Substitutions in a minibinder against an Hfq-related protein

The target was the Hfq-related domain-containing protein from Synechococcales.

Target sequence: MEPSSFDPSLPSIRLLQTWIREKKILSLELSEGRRLIGVLIWQDQHCLALQPSDSDDPVLISRSAMLLVRPLPRGL

Starting minibinder, 78 residues: SKRREIIKKLILKYFKIIGENPDDNEIIDKVIDKLIELRELSEGEDKEIVHDALLFLASGPPFGISIEEYYNEFIAKR

Backbone model:
Amino acid sequence: MEPSSFDPSLPSIRLLQTWIREKKILSLELSEGRRLIGVLIWQDQHCLALQPSDSDDPVLISRSAMLLVRPLPRGL
Amino acid sequence: SKRREIIKKLILKYFKIIGENPDDNEIIDKVIDKLIELRELSEGEDKEIVHDALLFLASGPPFGISIEEYYNEFIAKR
Repeated sequence: MEPSSFDPSLPSIRLLQTWIREKKILSLELSEGRRLIGVLIWQDQHCLALQPSDSDDPVLISRSAMLLVRPLPRGL
Repeated sequence: SKRREIIKKLILKYFKIIGENPDDNEIIDKVIDKLIELRELSEGEDKEIVHDALLFLASGPPFGISIEEYYNEFIAKR
């Protein structure tokens, strides 16, 4: 059991859960300046599942690979 | 046990509130707070049952499973 990384009592998990519910468009920054944009559709202990608008398939991102996750600030 | 049945009934009650208010962040946050409190008041397997319900809600959930469907398949039988 790994409650510290995926525990609903954590504010970060609560916020991500809210963003999933709202279908918020997120920008995720990975190493080396790589950035992904999409809707967060689900999460589990190890991953976020991001759905880009230009693909039928979600992208699974390891929680350990993310540097920054934020809503896209303009309704872009 | 009787305590377990009470806990399962509470989980179902809270799941129904979420299902009836799927876009109301305030109500959903309050339900999550209540489930966290229930988890902290529970012991042993009962605590794990409440924890699993919380993890399901936090997951999103994947694959289009409804919260009532999850309850019937994975909570009610425990």

All structures and outcomes here were computed predictions, and none was checked by experiment.

The first mutant of the binder was I28→F/E48→W/L57→K. In the starting design, I28 in helix 2 lay against target R21, L57 in helix 3 made a backbone hydrogen bond to target Q17, and E48, also in helix 3, had no consistent partner on the target. The mutant ranked lower, leaving the starting design as the current lead. No reliable binding arrangement emerged. A lysine near target R21 may have been repelled, but either new aromatic ring could also have been responsible.

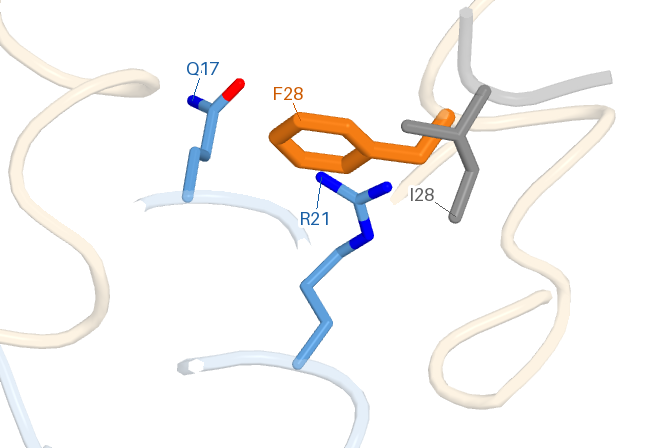
I28→F near target Q17 and R21, with the old side chain gray, the new one orange and target residues blue, as in all close-ups. In every panel, a dashed line is a polar contact in that particular model; the text counts only contacts that most of the models share.

L41→K/L57→Y paired a helix 2 position that made no lasting target contact with the leucine whose backbone bonded to target Q17. This mutant ranked higher and became the current lead, with both substitutions carried forward. Y57 rested against target Q17 and hydrogen-bonded to both it and target R21, while binder P22 gained a backbone hydrogen bond to the same arginine. K41 stayed out of the interface. Tyrosine offers a ring for packing and a hydroxyl for polar partners, which made it the likelier contributor, although it was not tested alone.

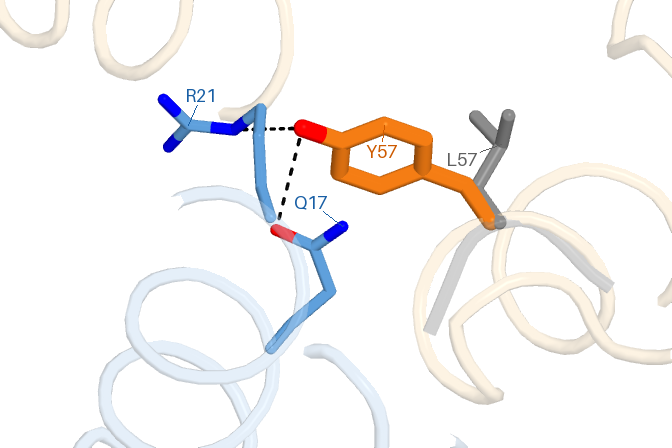
L57→Y beside target Q17 and R21.

Next came N25→L/L55→F/Y57→A. N25 in helix 2 had hydrogen-bonded to target R21 and E22, L55 in helix 3 had leaned on target F6 and P8, and Y57 had engaged target Q17 and R21. The combination was predicted to be strongly deleterious, and the binder could not be placed with confidence. Leucine and alanine cannot form side-chain hydrogen bonds, so polar contacts around target R21 were plausibly lost, and the larger F55 may have added crowding.

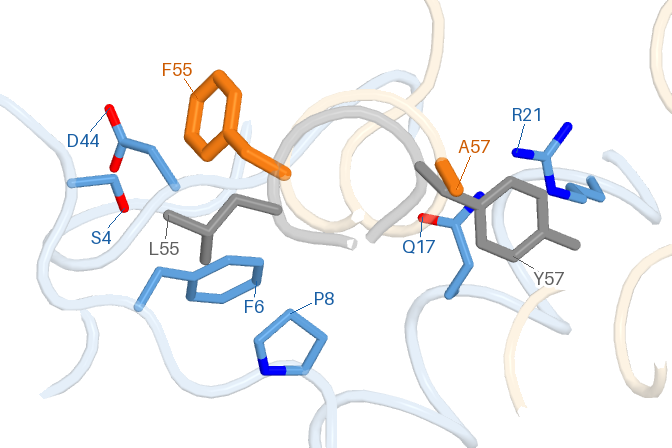
L55→F and Y57→A with target F6, P8, Q17 and R21.

In I36→N/G60→Q, the helix 2 isoleucine had touched target S9, and the glycine, in the loop after helix 3, had made a backbone hydrogen bond to target Q17. The mutant ranked far below the current lead. Its position on the target was uncertain. Glycine allows backbone angles that other residues resist, so glutamine might have distorted the loop, while asparagine would have supplied less nonpolar surface than isoleucine.

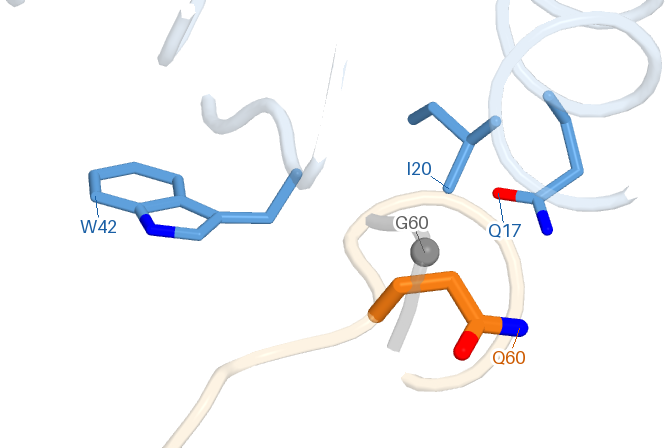
G60→Q near target Q17, I20 and W42.

I32→R/R39→V/G60→E replaced a helix 2 isoleucine lying along target R14, an arginine in the same helix that formed a salt bridge with target D7, and the glycine bonded to target Q17. It was computed to be highly unfavorable and gave no dependable complex. Charge offered one explanation, since R32 would have brought a positive group near target R14 and V39 could not pair with target D7. The loop may have suffered as well.

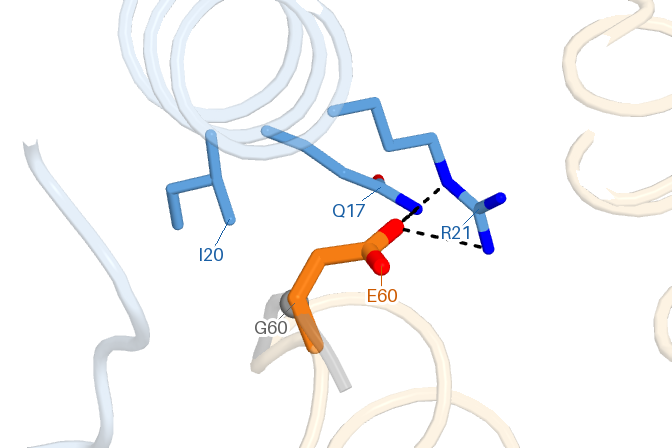
G60→E with target Q17, I20 and R21.

The mutant N25→S/I36→M/A58→Q altered the asparagine bonded to target R21 and E22 and the isoleucine beside target S9. It also replaced A58 in helix 3, which had nestled against target F6 and P8 while making a backbone hydrogen bond to target Q43. It was a much poorer predicted binder, with no settled orientation. Glutamine may have been too large for the alanine's space, and serine may have been too short to reach the asparagine's partners.

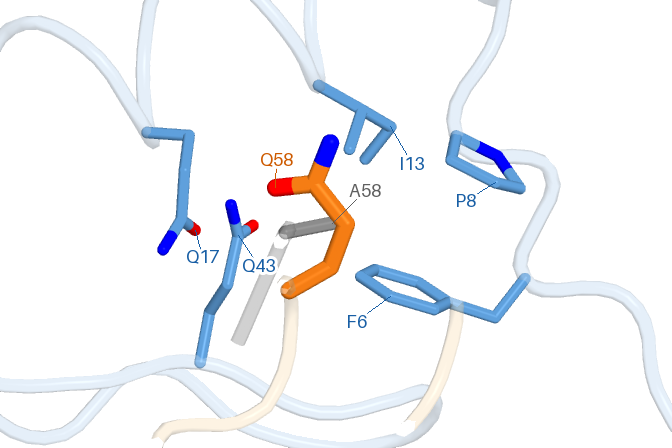
A58→Q among target F6, P8, I13, Q17 and Q43.

N25→V/G60→L/P62→N again changed the partner of target R21 and E22, along with two loop residues: G60, bonded to target Q17, and P62, which had sat against target W42. The ranking fell steeply, and no trustworthy contacts could be read. Proline both restrains a loop and packs well against aromatic rings, so losing it together with the glycine could have reshaped this segment. Valine also lacked the amide of N25.

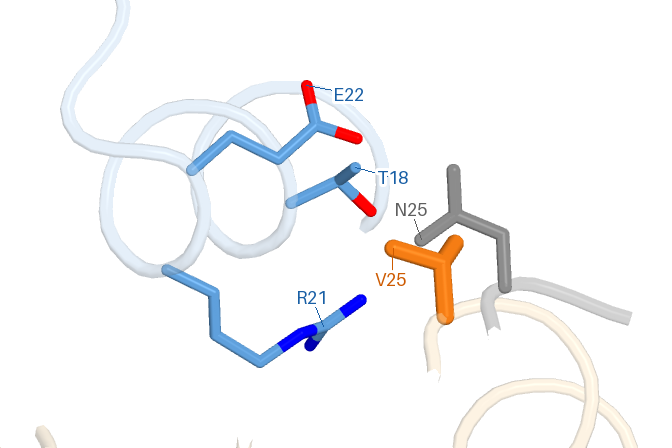
N25→V near target T18, R21 and E22.

D29→Q/L55→I/G60→I followed. D29 in helix 2 had held target R14 through a salt bridge and a backbone hydrogen bond, L55 had covered target F6 and P8, and G60 had bonded to target Q17. These substitutions were predicted to be severely deleterious, leaving the binding geometry unresolved. Neutral glutamine would have given up the charge pairing, and isoleucine, which branches close to the backbone, was probably an awkward replacement for a loop glycine.

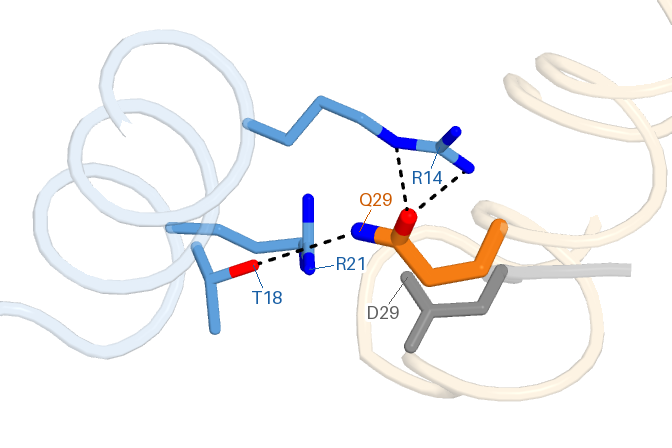
D29→Q with target R14, T18 and R21.

D33→P/Y57→T removed the other helix 2 aspartate salt-bridged to target R14, together with the tyrosine that reached target Q17 and R21. This mutant ranked far lower and had no convincing placement on the target. Proline lacks the backbone amide hydrogen that a helix relies on, so it may have bent helix 2 besides deleting a charge. Threonine was unlikely to match the reach of tyrosine.

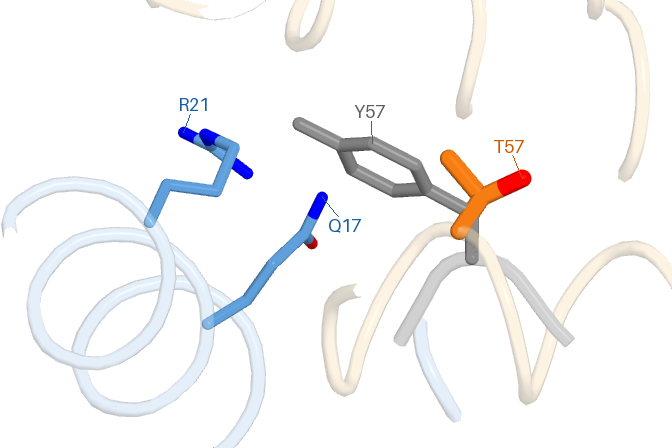
Y57→T beside target Q17 and R21.

N25→L/R39→Y changed opposite ends of helix 2, where N25 had bonded to target R21 and E22 and R39 had paired with target D7. The result was a far poorer predicted binder. The complex was too uncertain to inspect, but leucine could not have kept the side-chain hydrogen bonds, nor tyrosine the salt bridge. That suggested at least one of these polar contacts helped to position the helix.

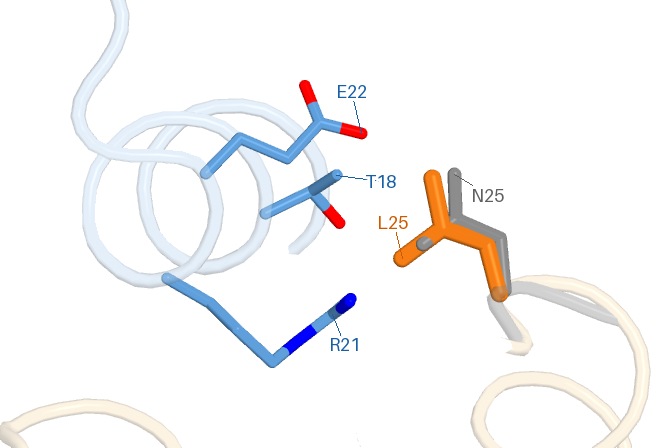
N25→L, overlaid on the earlier design's pose, with target T18, R21 and E22.

In D33→E/S59→I/G60→M, the original residues had supplied a salt bridge to target R14, a backbone-to-backbone hydrogen bond from the end of helix 3 to target Q43, and a backbone hydrogen bond to target Q17, respectively. The set was computed to be very unfavorable, and no clear binding mode was found. Glutamate preserved the charge, so the bulkier residues at 59 and 60 seemed the likelier cause, as they could have obstructed a close approach of the backbones.

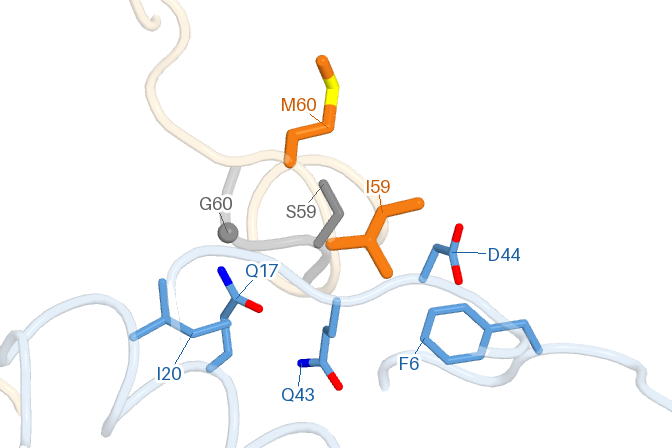
S59→I and G60→M near target F6, Q17, I20 and Q43.

H51→F/Y57→L/I67→A involved a helix 3 histidine resting on target P8, the tyrosine bonded to target Q17 and R21, and a helix 4 isoleucine without a regular target contact. It ranked lower than the current lead. F51 still met target P8 and A67 remained uninvolved, but L57 made only a backbone hydrogen bond to target Q17. Binder D29 gained a salt bridge to target R21, whereas binder P22 lost its bond to that arginine and binder R39 lost its pairing with target D7. In this combination, the polar losses may have outweighed the gain.

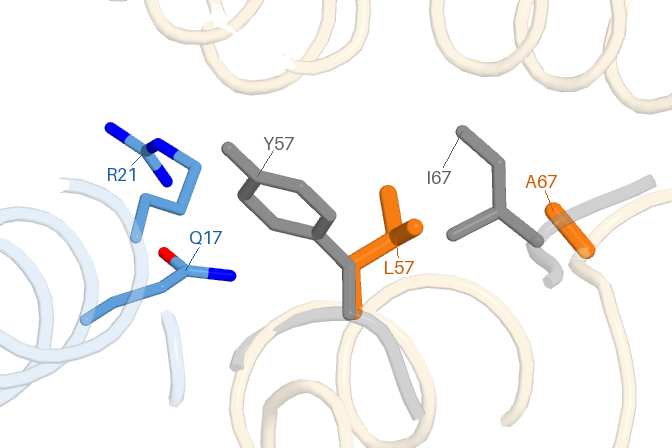
Y57→L and I67→A, with target Q17 and R21 drawn.

G44→D/Y57→I/S59→N changed a loop glycine with no stable target partner, the tyrosine at target Q17 and R21, and the serine bonded to target Q43. The mutant was predicted to be deleterious. N59 retained the bond between backbones, which does not use the side chain. I57 made just a backbone hydrogen bond to target Q17, and binder P22 again let go of target R21. Reduced contact with that arginine was a possible cause, though the other substitutions could not be excluded.

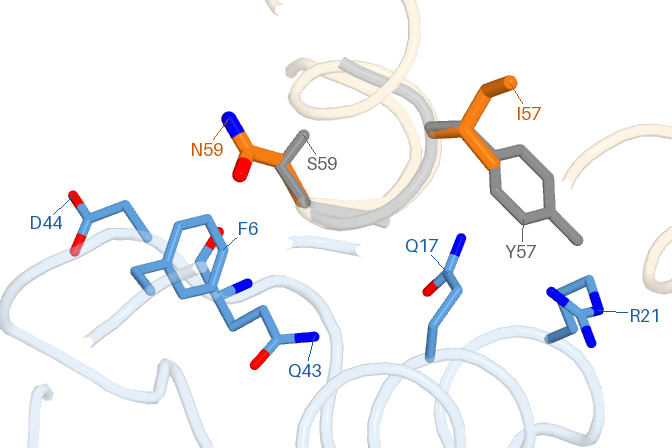
S59→N and Y57→I with target Q17, R21 and Q43.

I36→S/L55→D/A58→S put polar side chains where I36 had touched target S9 and where L55 and A58 had both met target F6 and P8. It ranked much lower, and the prediction gave no credible arrangement of the two chains. Phenylalanine and proline side chains offer little to compensate a polar group for leaving water, so burying the charged D55 there would probably have been especially costly.

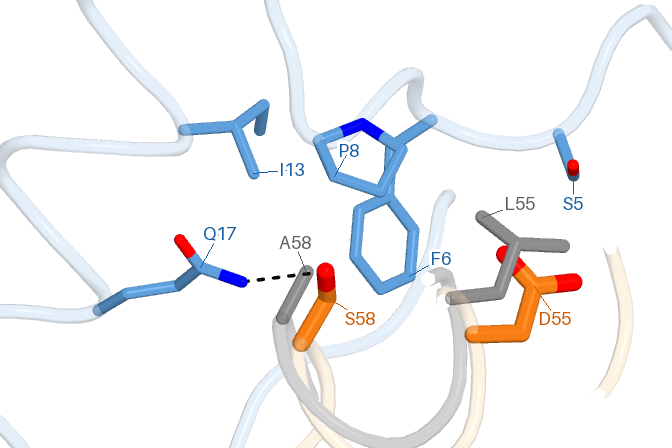
A58→S and L55→D near target F6, P8 and I13.

S42→L/H51→N/L55→V combined a loop position lacking any persistent target contact with H51, which had rested on target P8, and L55, which had touched target F6 and P8. This mutant was computed to be favorable, and all three substitutions passed into the current lead. V55 kept both nonpolar contacts, N51 only grazed target P8, and L42 found no regular partner. The contacts did not explain the gain, though they showed that a smaller hydrophobic residue could serve at 55.

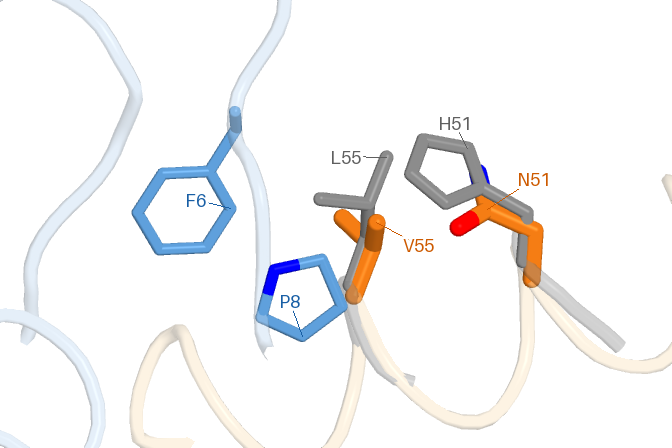
L55→V and H51→N beside target F6 and P8.

On that background, I32→M/F56→I replaced the isoleucine lying against target R14 and a helix 3 phenylalanine that did not consistently reach the target. It was a poorer predicted binder and was not kept. M32 only brushed target R14, and I56 stayed clear of the interface. Looser packing at 32 in this mutant might have mattered, or the missing ring at 56 might have disturbed the binder's own fold.

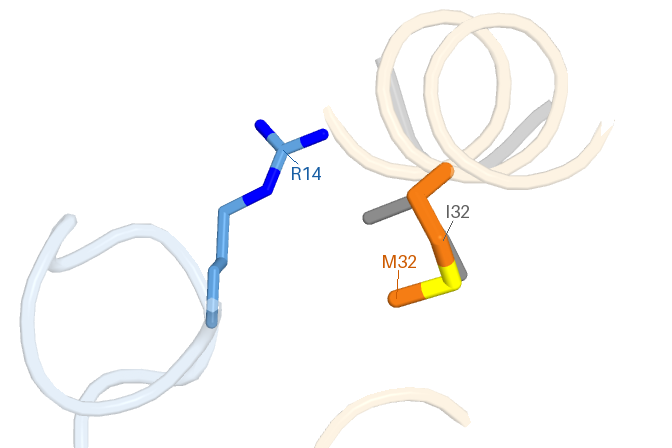
I32→M next to target R14.

I32→M/Y57→L/P61→N changed the same isoleucine at target R14, the tyrosine bonded to target Q17 and R21, and a loop proline in faint contact with target I41. The mutant ranked higher and became the current lead. M32 now lay against both target R14 and Q17. L57 made only its backbone hydrogen bond to target Q17, N61 had no lasting contact, and binder P22 lost its bond to target R21. Broader packing by the flexible methionine, or a less constrained loop, may have made up for the tyrosine. Both I32→M and Y57→L had appeared in lower-ranking mutants, so their value may have depended on the accompanying substitutions.

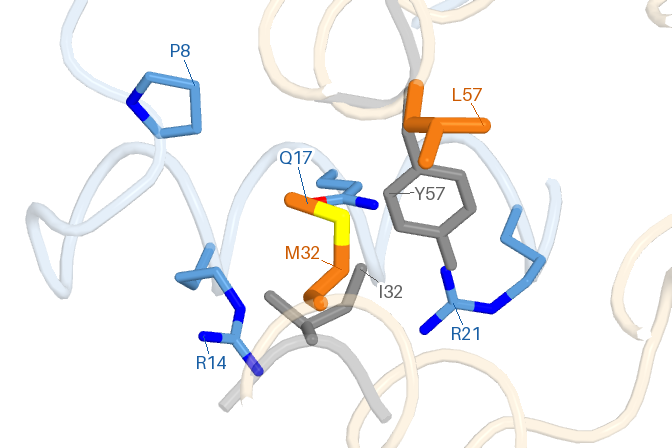
I32→M and Y57→L with target P8, R14, Q17 and R21.

That mutant was the best design overall and ranked far higher than the start. It carried I32→M/L41→K/S42→L/H51→N/L55→V/P61→N, with position 57 back at leucine, and its interface was predicted with confidence.

Final sequence: SKRREIIKKLILKYFKIIGENPDDNEIIDKVMDKLIELREKLEGEDKEIVNDALVFLASGNPFGISIEEYYNEFIAKR

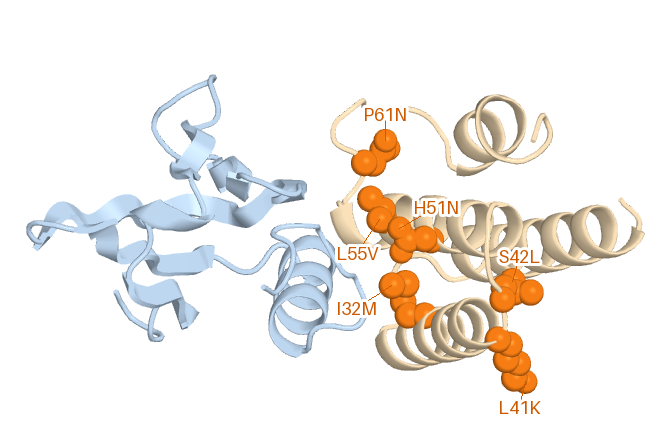
The whole final complex, with the target pale blue, the binder pale orange and side chains that differ from the start as orange spheres.

Taken together, the predictions favored a binder whose helix 2 complemented the target's charges. Aspartates at 29 and 33 paired with target R14, D29 also reached target R21, an arginine at 39 paired with target D7, and an asparagine at 25 hydrogen-bonded to target R21 and E22. Nonpolar side chains filled in between, with I28 on target R21, M32 on target R14 and Q17, and I36 on target S9.

On helix 3 they favored aliphatic residues: L54 on target P8, and valine or leucine at 55 with a small alanine at 58 against target F6 and P8. Backbone hydrogen bonds ran from 57 to target Q17 and from 58 and 59 to target Q43, and the following loop set P62 against target W42. Tyrosine at 57 added polar contacts but was dispensable.

The predictions argued against removing the polar partners on helix 2, putting proline in that helix, bringing positive charge near the target's arginines, placing polar groups at 55 and 58, or replacing G60, since every mutant lacking that glycine ranked far lower. Because substitutions were always made together, each of these preferences remained an inference from combinations.